Q: How can a nanobody grip a patch of strands and loops where nonpolar side chains sit among polar groups that must give up water to bind? The target is a cyanophage baseplate Pam3 plug gp18 domain-containing protein from unclassified Pseudomonas.

Target sequence: MTTKTLSLPSSYSYFTFQSSLGSNAYTFSFRWLTRFSYYVVSLYDSSGTPVFQGRGLHPGMDLLSGLQLGLGRLYLVGEPATVANLGMTNVLTWEY

Starting nanobody: EVQLVESGGGLVQAGGSLRLSCVASGITISDKAMAWYRQPPGNERDWVATIVGSITLYADSVKGRFTVSRDNAKNTLYLQMNSLEPEDTATYYCWDYPYDIWGQGTLVTVSS

Predicted complex (target, then binder):
């Protein structure tokens, strides 16, 4: 089992970036839901096709659960995310 | 079957130190994301510290006073608590990822 972390910016209610999971690049999209007080995450492959959309970002909750992609697990550890603390007292973790 | 067993709690005066241990069985904790949470009397569980790989993360209220570590040979997670304050009084739990696996807790009481 290998564990890697992905850097996330703080202070943005919405942002996107590209990063690889394995040999393939993906576009990550993070959106803060003010009414519910958490981020949702969407992931798109290199063709722009959604892998998943609108999954909640909560500590210990695998964003790849049930998709059977063979990419391992992708989850936040640390403090529950806010716009101010994202990537500071928590870290997005990829376990493969 | 997986078990997490916390120990090392007790009564300590403010300014004192304690080291908590969490012994894991049924899993190997090396490189896993592991955490400490605490539940003050009459309150919800609060996140305290996390270790994942070589990264350690701390709640602001404990940063600089608490240190999380692990001993892979003993399959044990530690929380070194220094400069304890009455506000640190709580039952302390270790937590295995996924968060569905909790220990029974160990009580820490900090008197003024």
């Amino acid at each position: 089992m290998t564990t890697k972390t992905l850097s996330l910016p703080s202070s943005y209610s919405y942002f996107t970036f590209q990063s690889s999971l394995g040999s393939n690049a993906y576009t990550f999209s993070f959106r803060w839901l003010t009414r519910f007080s958490y981020y949702v995450v969407s992931l798109y492959d290199s063709s722009g096709t959604p892998v998943f959309q609108g999954r909640g970002l909560h500590p210990g909750m695998d964003l790849l659960s049930g998709l059977q992609l063979g990419l391992g697990r992708l989850y936040l550890v640390g403090e529950p995310a806010t716009v101010a603390n994202l990537g500071m007292t928590n870290v997005l973790t990829w376990e493969y | 079957e997986v078990q997490l067993v916390e120990s090392g709690g007790g009564l300590v005066q403010a300014g004192g130190s304690l080291r908590l241990s969490c012994v894991a069985s049924g899993i190997t904790i090396s490189d896993k994301a592991m955490a400490w949470y605490r539940q003050p009397p009459g309150n919800e569980r609060d996140w305290v510290a996390t270790i994942v790989g070589s990264i350690t993360l701390y709640a602001d209220s404990v940063k600089g006073r608490f240190t999380v570590s692990r001993d892979n040979a003993k399959n044990t997670l530690y929380l070194q608590m220094n400069s304890l304050e009455p506000e640190d009084t709580a039952t302390y739990y270790c937590w295995d990822y996924p968060y569905d696996i909790w220990g029974q807790g160990t009580l820490v009481t900090v008197s003024s």

A: It needs to cover the nonpolar surface while leaving polar groups with partners. All structures and binding effects here are computed rather than measured. Numbering runs sequentially along each chain, without an antibody scheme, and every replacement is in the binder.

Q: Should I expect S30→D, T50→F and Y99→M to boost binding?

A: No, expect a steep decline, with no reliable placement on the target. In the starting design, CDR1's S30 grazes target M1, CDR2's T50 rests against target V77, and CDR3's Y99 has no stable partner. Phenylalanine may be too bulky for the threonine's space, though the other replacements could contribute.

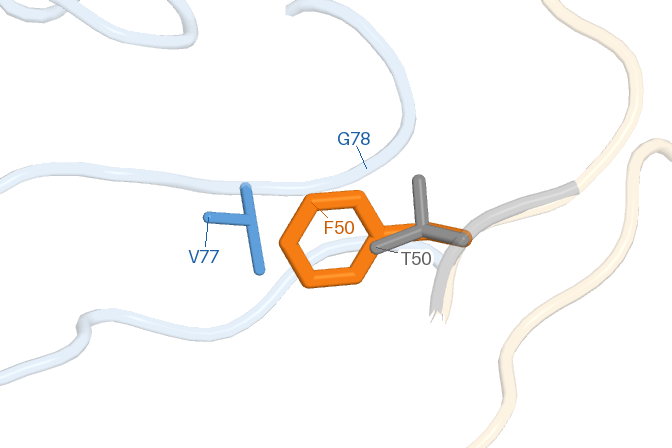
T50→F is overlaid on the earlier pose near target V77 and G78, with the old side chain gray, the new one orange and target residues blue. The close-ups each come from a single predicted structure, whose polar contacts are dashed; a bond that most other predictions lack is treated as absent in the text.

Q: Does a candidate with S30→T, V52→I and Y97→F gain or lose predicted affinity?

A: It loses a great deal, and its pose is uncertain. V52 in CDR2 originally meets target V77, while Y97 in CDR3 lies against target G60 and Y75. The replacements look mild, but the additions at 30 and 52 take up room, and phenylalanine lacks tyrosine's hydrogen-bonding hydroxyl.

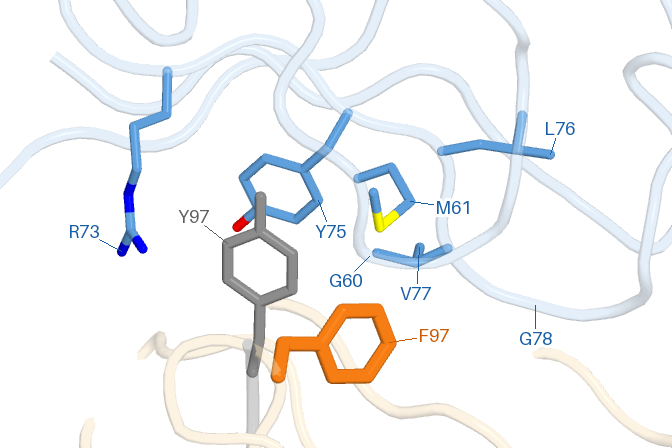
Y97→F is overlaid on the earlier pose near target G60, Y75 and V77.

Q: Consider A33→F with Y97→Q. Does the pair raise, lower or preserve binding?

A: It lowers predicted binding sharply, leaving no dependable pose. The small A33 in CDR1 sits against target V77, where a ring might crowd the interface. Glutamine also removes the aromatic surface that Y97 offers target G60 and Y75. Either could be responsible.

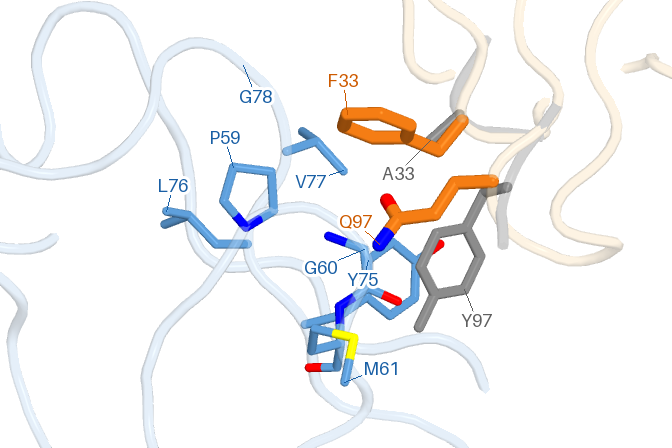
A33→F and Y97→Q are overlaid on the earlier pose near target G60, Y75 and V77.

Q: Is D31→N, L57→H and Y97→F an upgrade over the running best?

A: No, it's a large predicted downgrade, with no trustworthy pose. In the start, D31 in CDR1 makes a backbone hydrogen bond with target T3, and L57 in CDR2 covers target T89 and N90. Histidine makes that cover more polar. Y97→F again accompanies a large loss, which hints that the hydroxyl matters without isolating it.

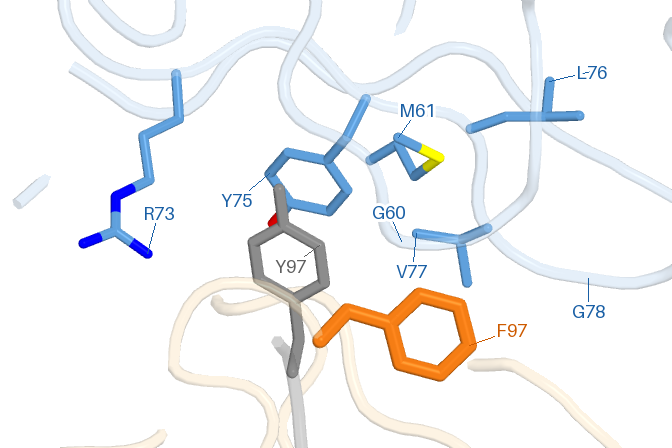
Y97→F is shown near target G60, Y75 and V77.

Q: Is binding impaired by V52→L, P98→R and D100→R?

A: Not at all; it's predicted to be enhanced, and this becomes the running best. The longer L52 trades target V77 for T3 and T93. In CDR3, P98 only brushes target G60 and R73, whereas R98 lies against R73 despite their like charges. R100 reaches target M61, where aspartate had no steady partner.

Binder T50 also picks up target G78, while D31 loses its bond to target T3 and Y97 leaves target Y75. The added reach plausibly outweighs those losses, but no single replacement can take the credit.

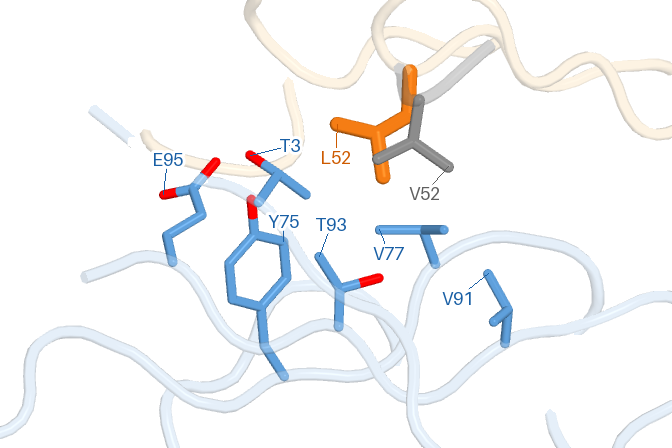
V52→L is shown near target T3, V77 and T93.

Q: Should I expect A33→V, L52→A and R98→S to boost binding?

A: No, expect a major decline and an unresolved pose. Alanine gives up the reach of L52 toward target T3 and T93, and serine is much shorter than the arginine beside target R73. Valine adds branching where A33 skims target V77. Lost packing is a reasonable suspicion.

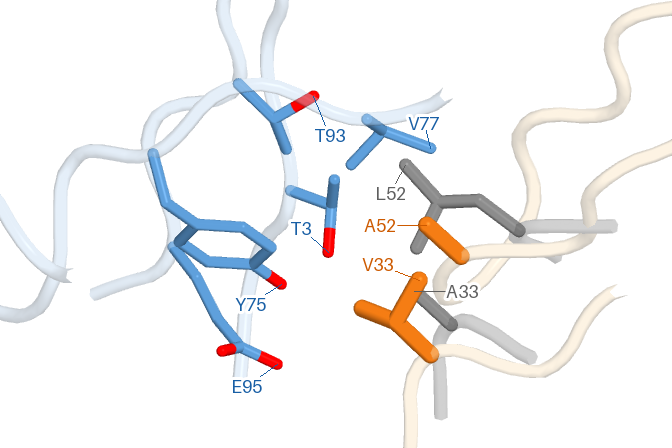
L52→A and A33→V are shown near target T3, V77 and T93.

Q: Does I55→K with L57→M gain or lose affinity against the running best?

A: It gains predicted affinity and is carried forward. In CDR2, I55 only grazes target T5, and lysine, which is comfortable in water, keeps no steady contact. M57 covers target T89 and N90 as leucine did. Meanwhile, L52 shifts from target T93 to V77, and T50 leaves V77. Flexible methionine may let the loop settle better, though the contacts don't clearly explain the gain.

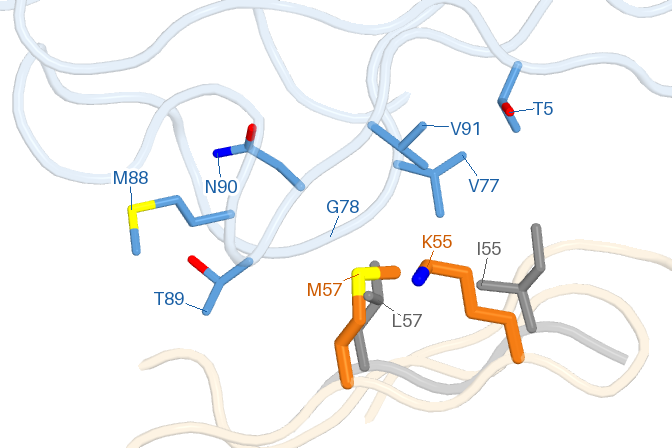
L57→M and I55→K are shown near target T5, T89 and N90.

Q: Consider M57→Y and R98→G. What happens to binding?

A: The prediction drops sharply, and no pose is convincing. In the running best, R98 forms a salt bridge with target E95, which may offset its closeness to target R73. Glycine removes that bridge, while tyrosine puts a rigid ring where methionine fits against target T89 and N90.

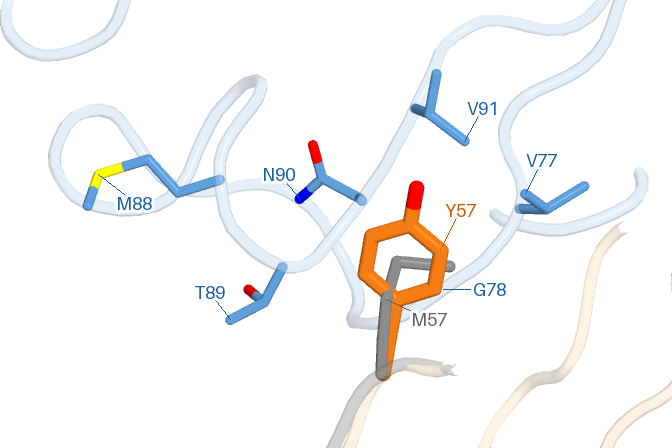
M57→Y is shown near target T89, N90 and V91.

Q: Is K32→R, M57→L and R100→D an upgrade?

A: No, it's a predicted downgrade. R100 hydrogen-bonds to the backbone of target P59 and lies against target G60; aspartate, shorter and unable to donate that bond, holds neither. L57 makes only glancing contacts around target T89, and R32 in CDR1 loses lysine's faint touch on target M1.

Binder T50 regains target V77, but A33 and L52 lose it, and framework W47 loses target P80. The interface appears to loosen broadly.

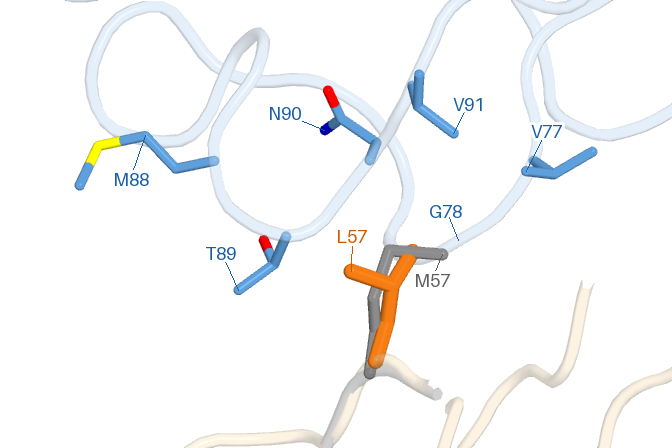
M57→L is shown near target V77, T89 and N90.

Q: Is binding impaired by I29→L, M57→L and R98→G?

A: Yes, the prediction is weaker. Position 29 in CDR1 has no stable target contact with either residue. L57 only skims target T89, N90 and their neighbors, and G98 brushes target R73 without bridging to E95. This loss is milder than with M57→Y and R98→G, suggesting that tyrosine added to that candidate's trouble.

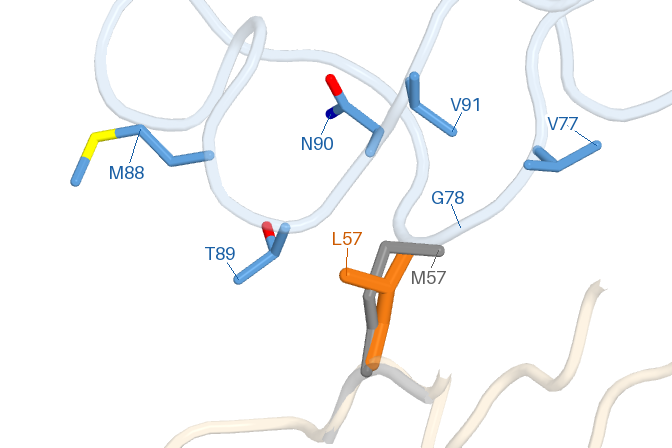
M57→L is shown near target G78, T89 and N90.

Q: Should I expect K32→R, M57→L and R100→N to boost binding?

A: No, expect a decline. R32 has no steady partner, L57 holds target T89 but not N90, and L52 leaves target V77. N100 loses target P59 and G60, although binder W95 now meets P59. Asparagine can donate hydrogen bonds, so arginine's length or charge may be what is missing. The replacements shared with the aspartate candidate could also explain both losses.

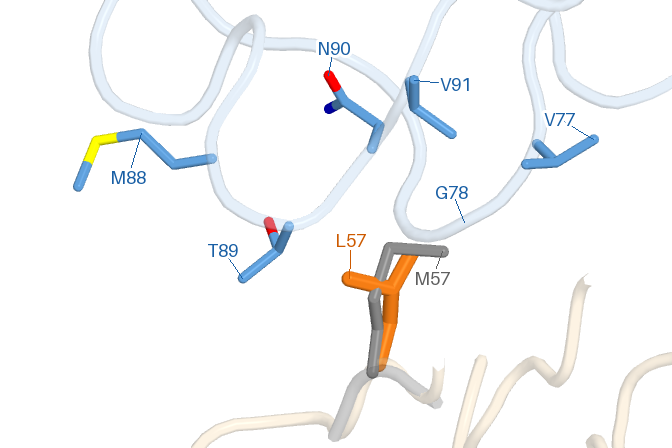
M57→L is shown near target M88, T89 and N90.

Q: Does T50→G, L52→M and Y97→S gain or lose affinity?

A: It loses heavily in the prediction, with no credible pose. In the running best, Y97 lies against target P59, G60 and V77 and hydrogen-bonds to the backbone of G78. Serine keeps a hydroxyl but lacks the ring's surface and reach. Glycine removes the side chain meeting target G78, and methionine reshapes the contact with target V77. Together they probably hollow out the interface.

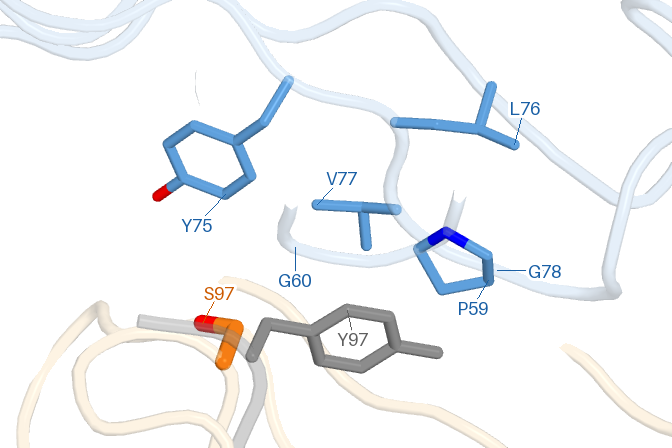
Y97→S is overlaid on the earlier pose near target P59, G60, V77 and G78.

Q: Consider L52→T, Y58→H and R100→T. Do they raise, lower or preserve binding?

A: They lower predicted binding greatly, and the pose is unsettled. Threonine at 52 offers target V77 less nonpolar surface, and at 100 it is probably too short to reach the backbone of target P59. Binder Y58 in CDR2 only grazes target T89, so its contacts reveal little about histidine's effect.

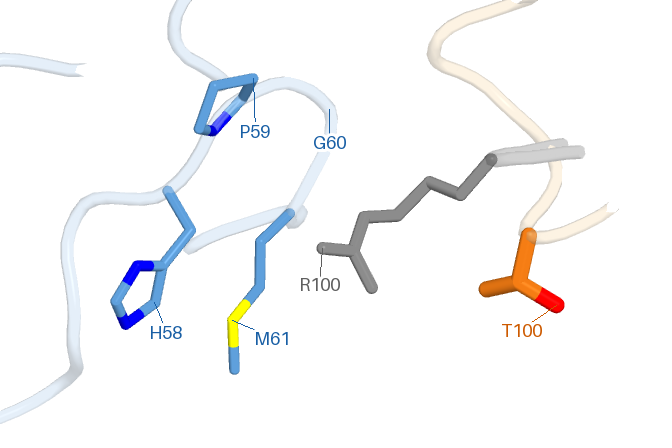
R100→T is overlaid on the earlier pose near target P59, G60 and M61.

Q: Is K32→R, L52→V and R98→P an upgrade?

A: No, it's a predicted downgrade. R32 brushes target M1 as lysine does, and V52 still meets target V77. P98 only skims target G60, R73, Y75 and E95, with no salt bridge. Binder Y97 gains target Y75, while W47 loses target P80. The missing bridge is a plausible cause, though it isn't isolated.

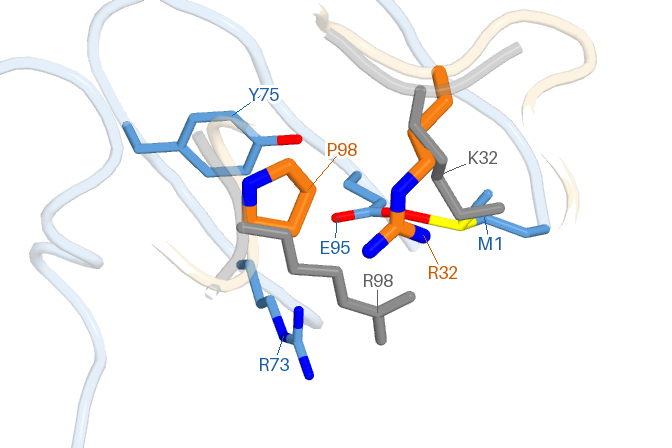
R98→P and K32→R are shown near target M1, R73 and E95.

Q: Is binding impaired by L52→I, M57→G and R100→V?

A: Yes, severely in the prediction, which cannot place the binder reliably. Glycine strips away the side chain covering target T89 and N90, and valine cannot supply arginine's hydrogen bond to target P59. Isoleucine stays nonpolar beside target V77, but branches closer to the backbone and may fit differently.

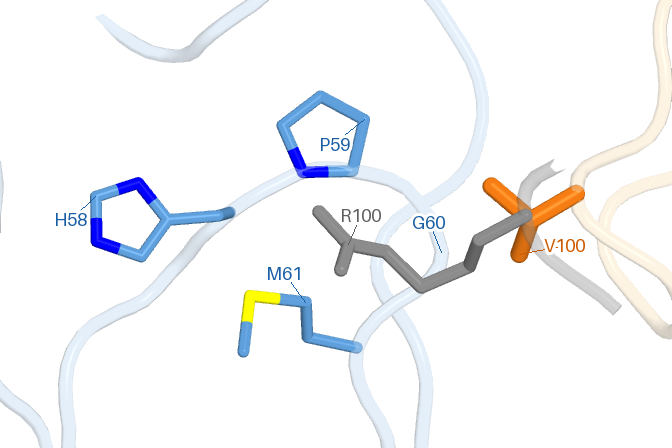
R100→V is overlaid on the earlier pose near target P59, G60 and M61.

Q: Should I expect M57→Q, R98→E and R100→Q to boost binding?

A: No, expect a large decline and a doubtful pose. Glutamate at 98 might attract target R73, but it would repel target E95, arginine's salt-bridge partner. Glutamine makes the contact with target T89 and N90 more polar, and at 100 it shortens the reach toward target P59.

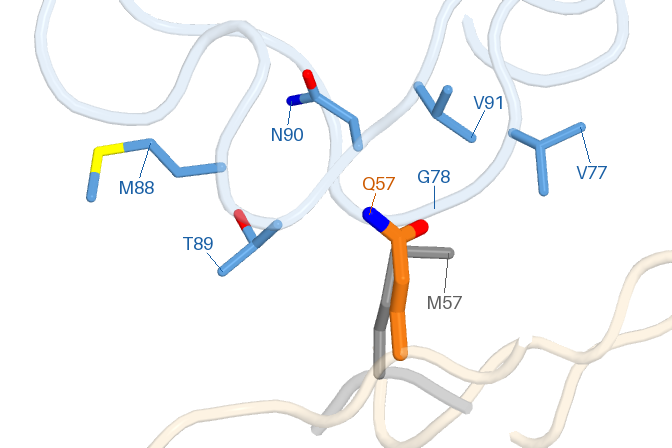
M57→Q is shown near target T89, N90 and V91.

Q: Does A33→P, M34→L and Y99→R gain or lose affinity?

A: It gains predicted affinity and becomes the running best. P33 keeps alanine's contact with target V77 and adds target Y75, while binder Y97 gains packing against target G78. Proline's compact ring may fill space and stiffen CDR1. Position 34 in CDR1 and position 99 in CDR3 have no steady target contact before or after, though they could help indirectly.

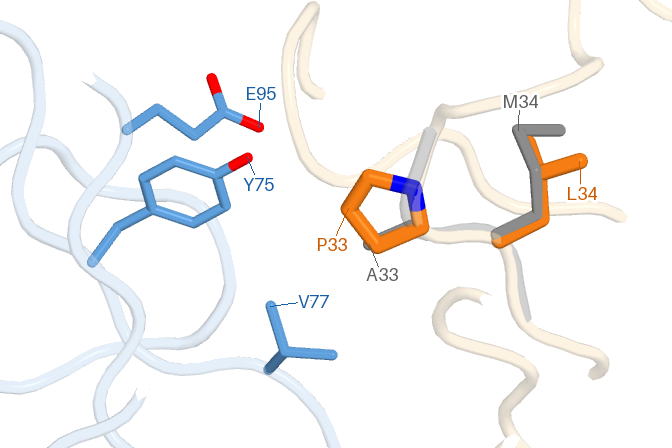
A33→P and M34→L are shown near target Y75, V77 and E95.

Q: Which design comes out best overall?

A: That one, with far better predicted binding than the start and a confidently modelled interface. It carries A33→P, M34→L, V52→L, I55→K, L57→M, P98→R, Y99→R and D100→R.

Final nanobody: EVQLVESGGGLVQAGGSLRLSCVASGITISDKPLAWYRQPPGNERDWVATILGSKTMYADSVKGRFTVSRDNAKNTLYLQMNSLEPEDTATYYCWDYRRRIWGQGTLVTVSS

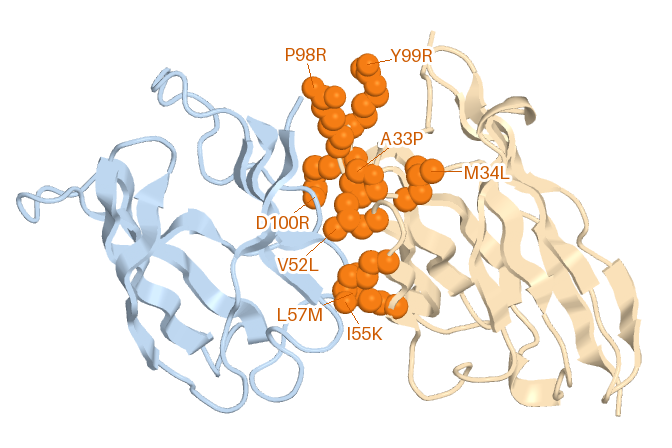
The final complex shows the target in pale blue, the binder in pale orange and the side chains that differ from the start as orange spheres.

Q: What does this target want from a binder?

A: The predictions favor close nonpolar packing around target V77, supplied by a compact P33, which also meets target Y75, and by L52. Binder Y97 provides a ring across target P59, G60, V77 and G78, plus a hydrogen bond to the G78 backbone. A small T50 meets target G78, the broad framework W47 covers target G78, E79, P80 and T89, and a flexible M57 rests on target T89.

They also favor long, positive side chains in CDR3: R98 to pair with target E95, and R100 to bond to the backbone of target P59 while lying against G60 and M61.

Because the replacements come in groups, the cautions are inferences. The predictions argue against aromatic bulk at binder positions 33, 50 and 57, small residues at 52 and 57, replacing Y97, and short or acidic side chains at 98 and 100.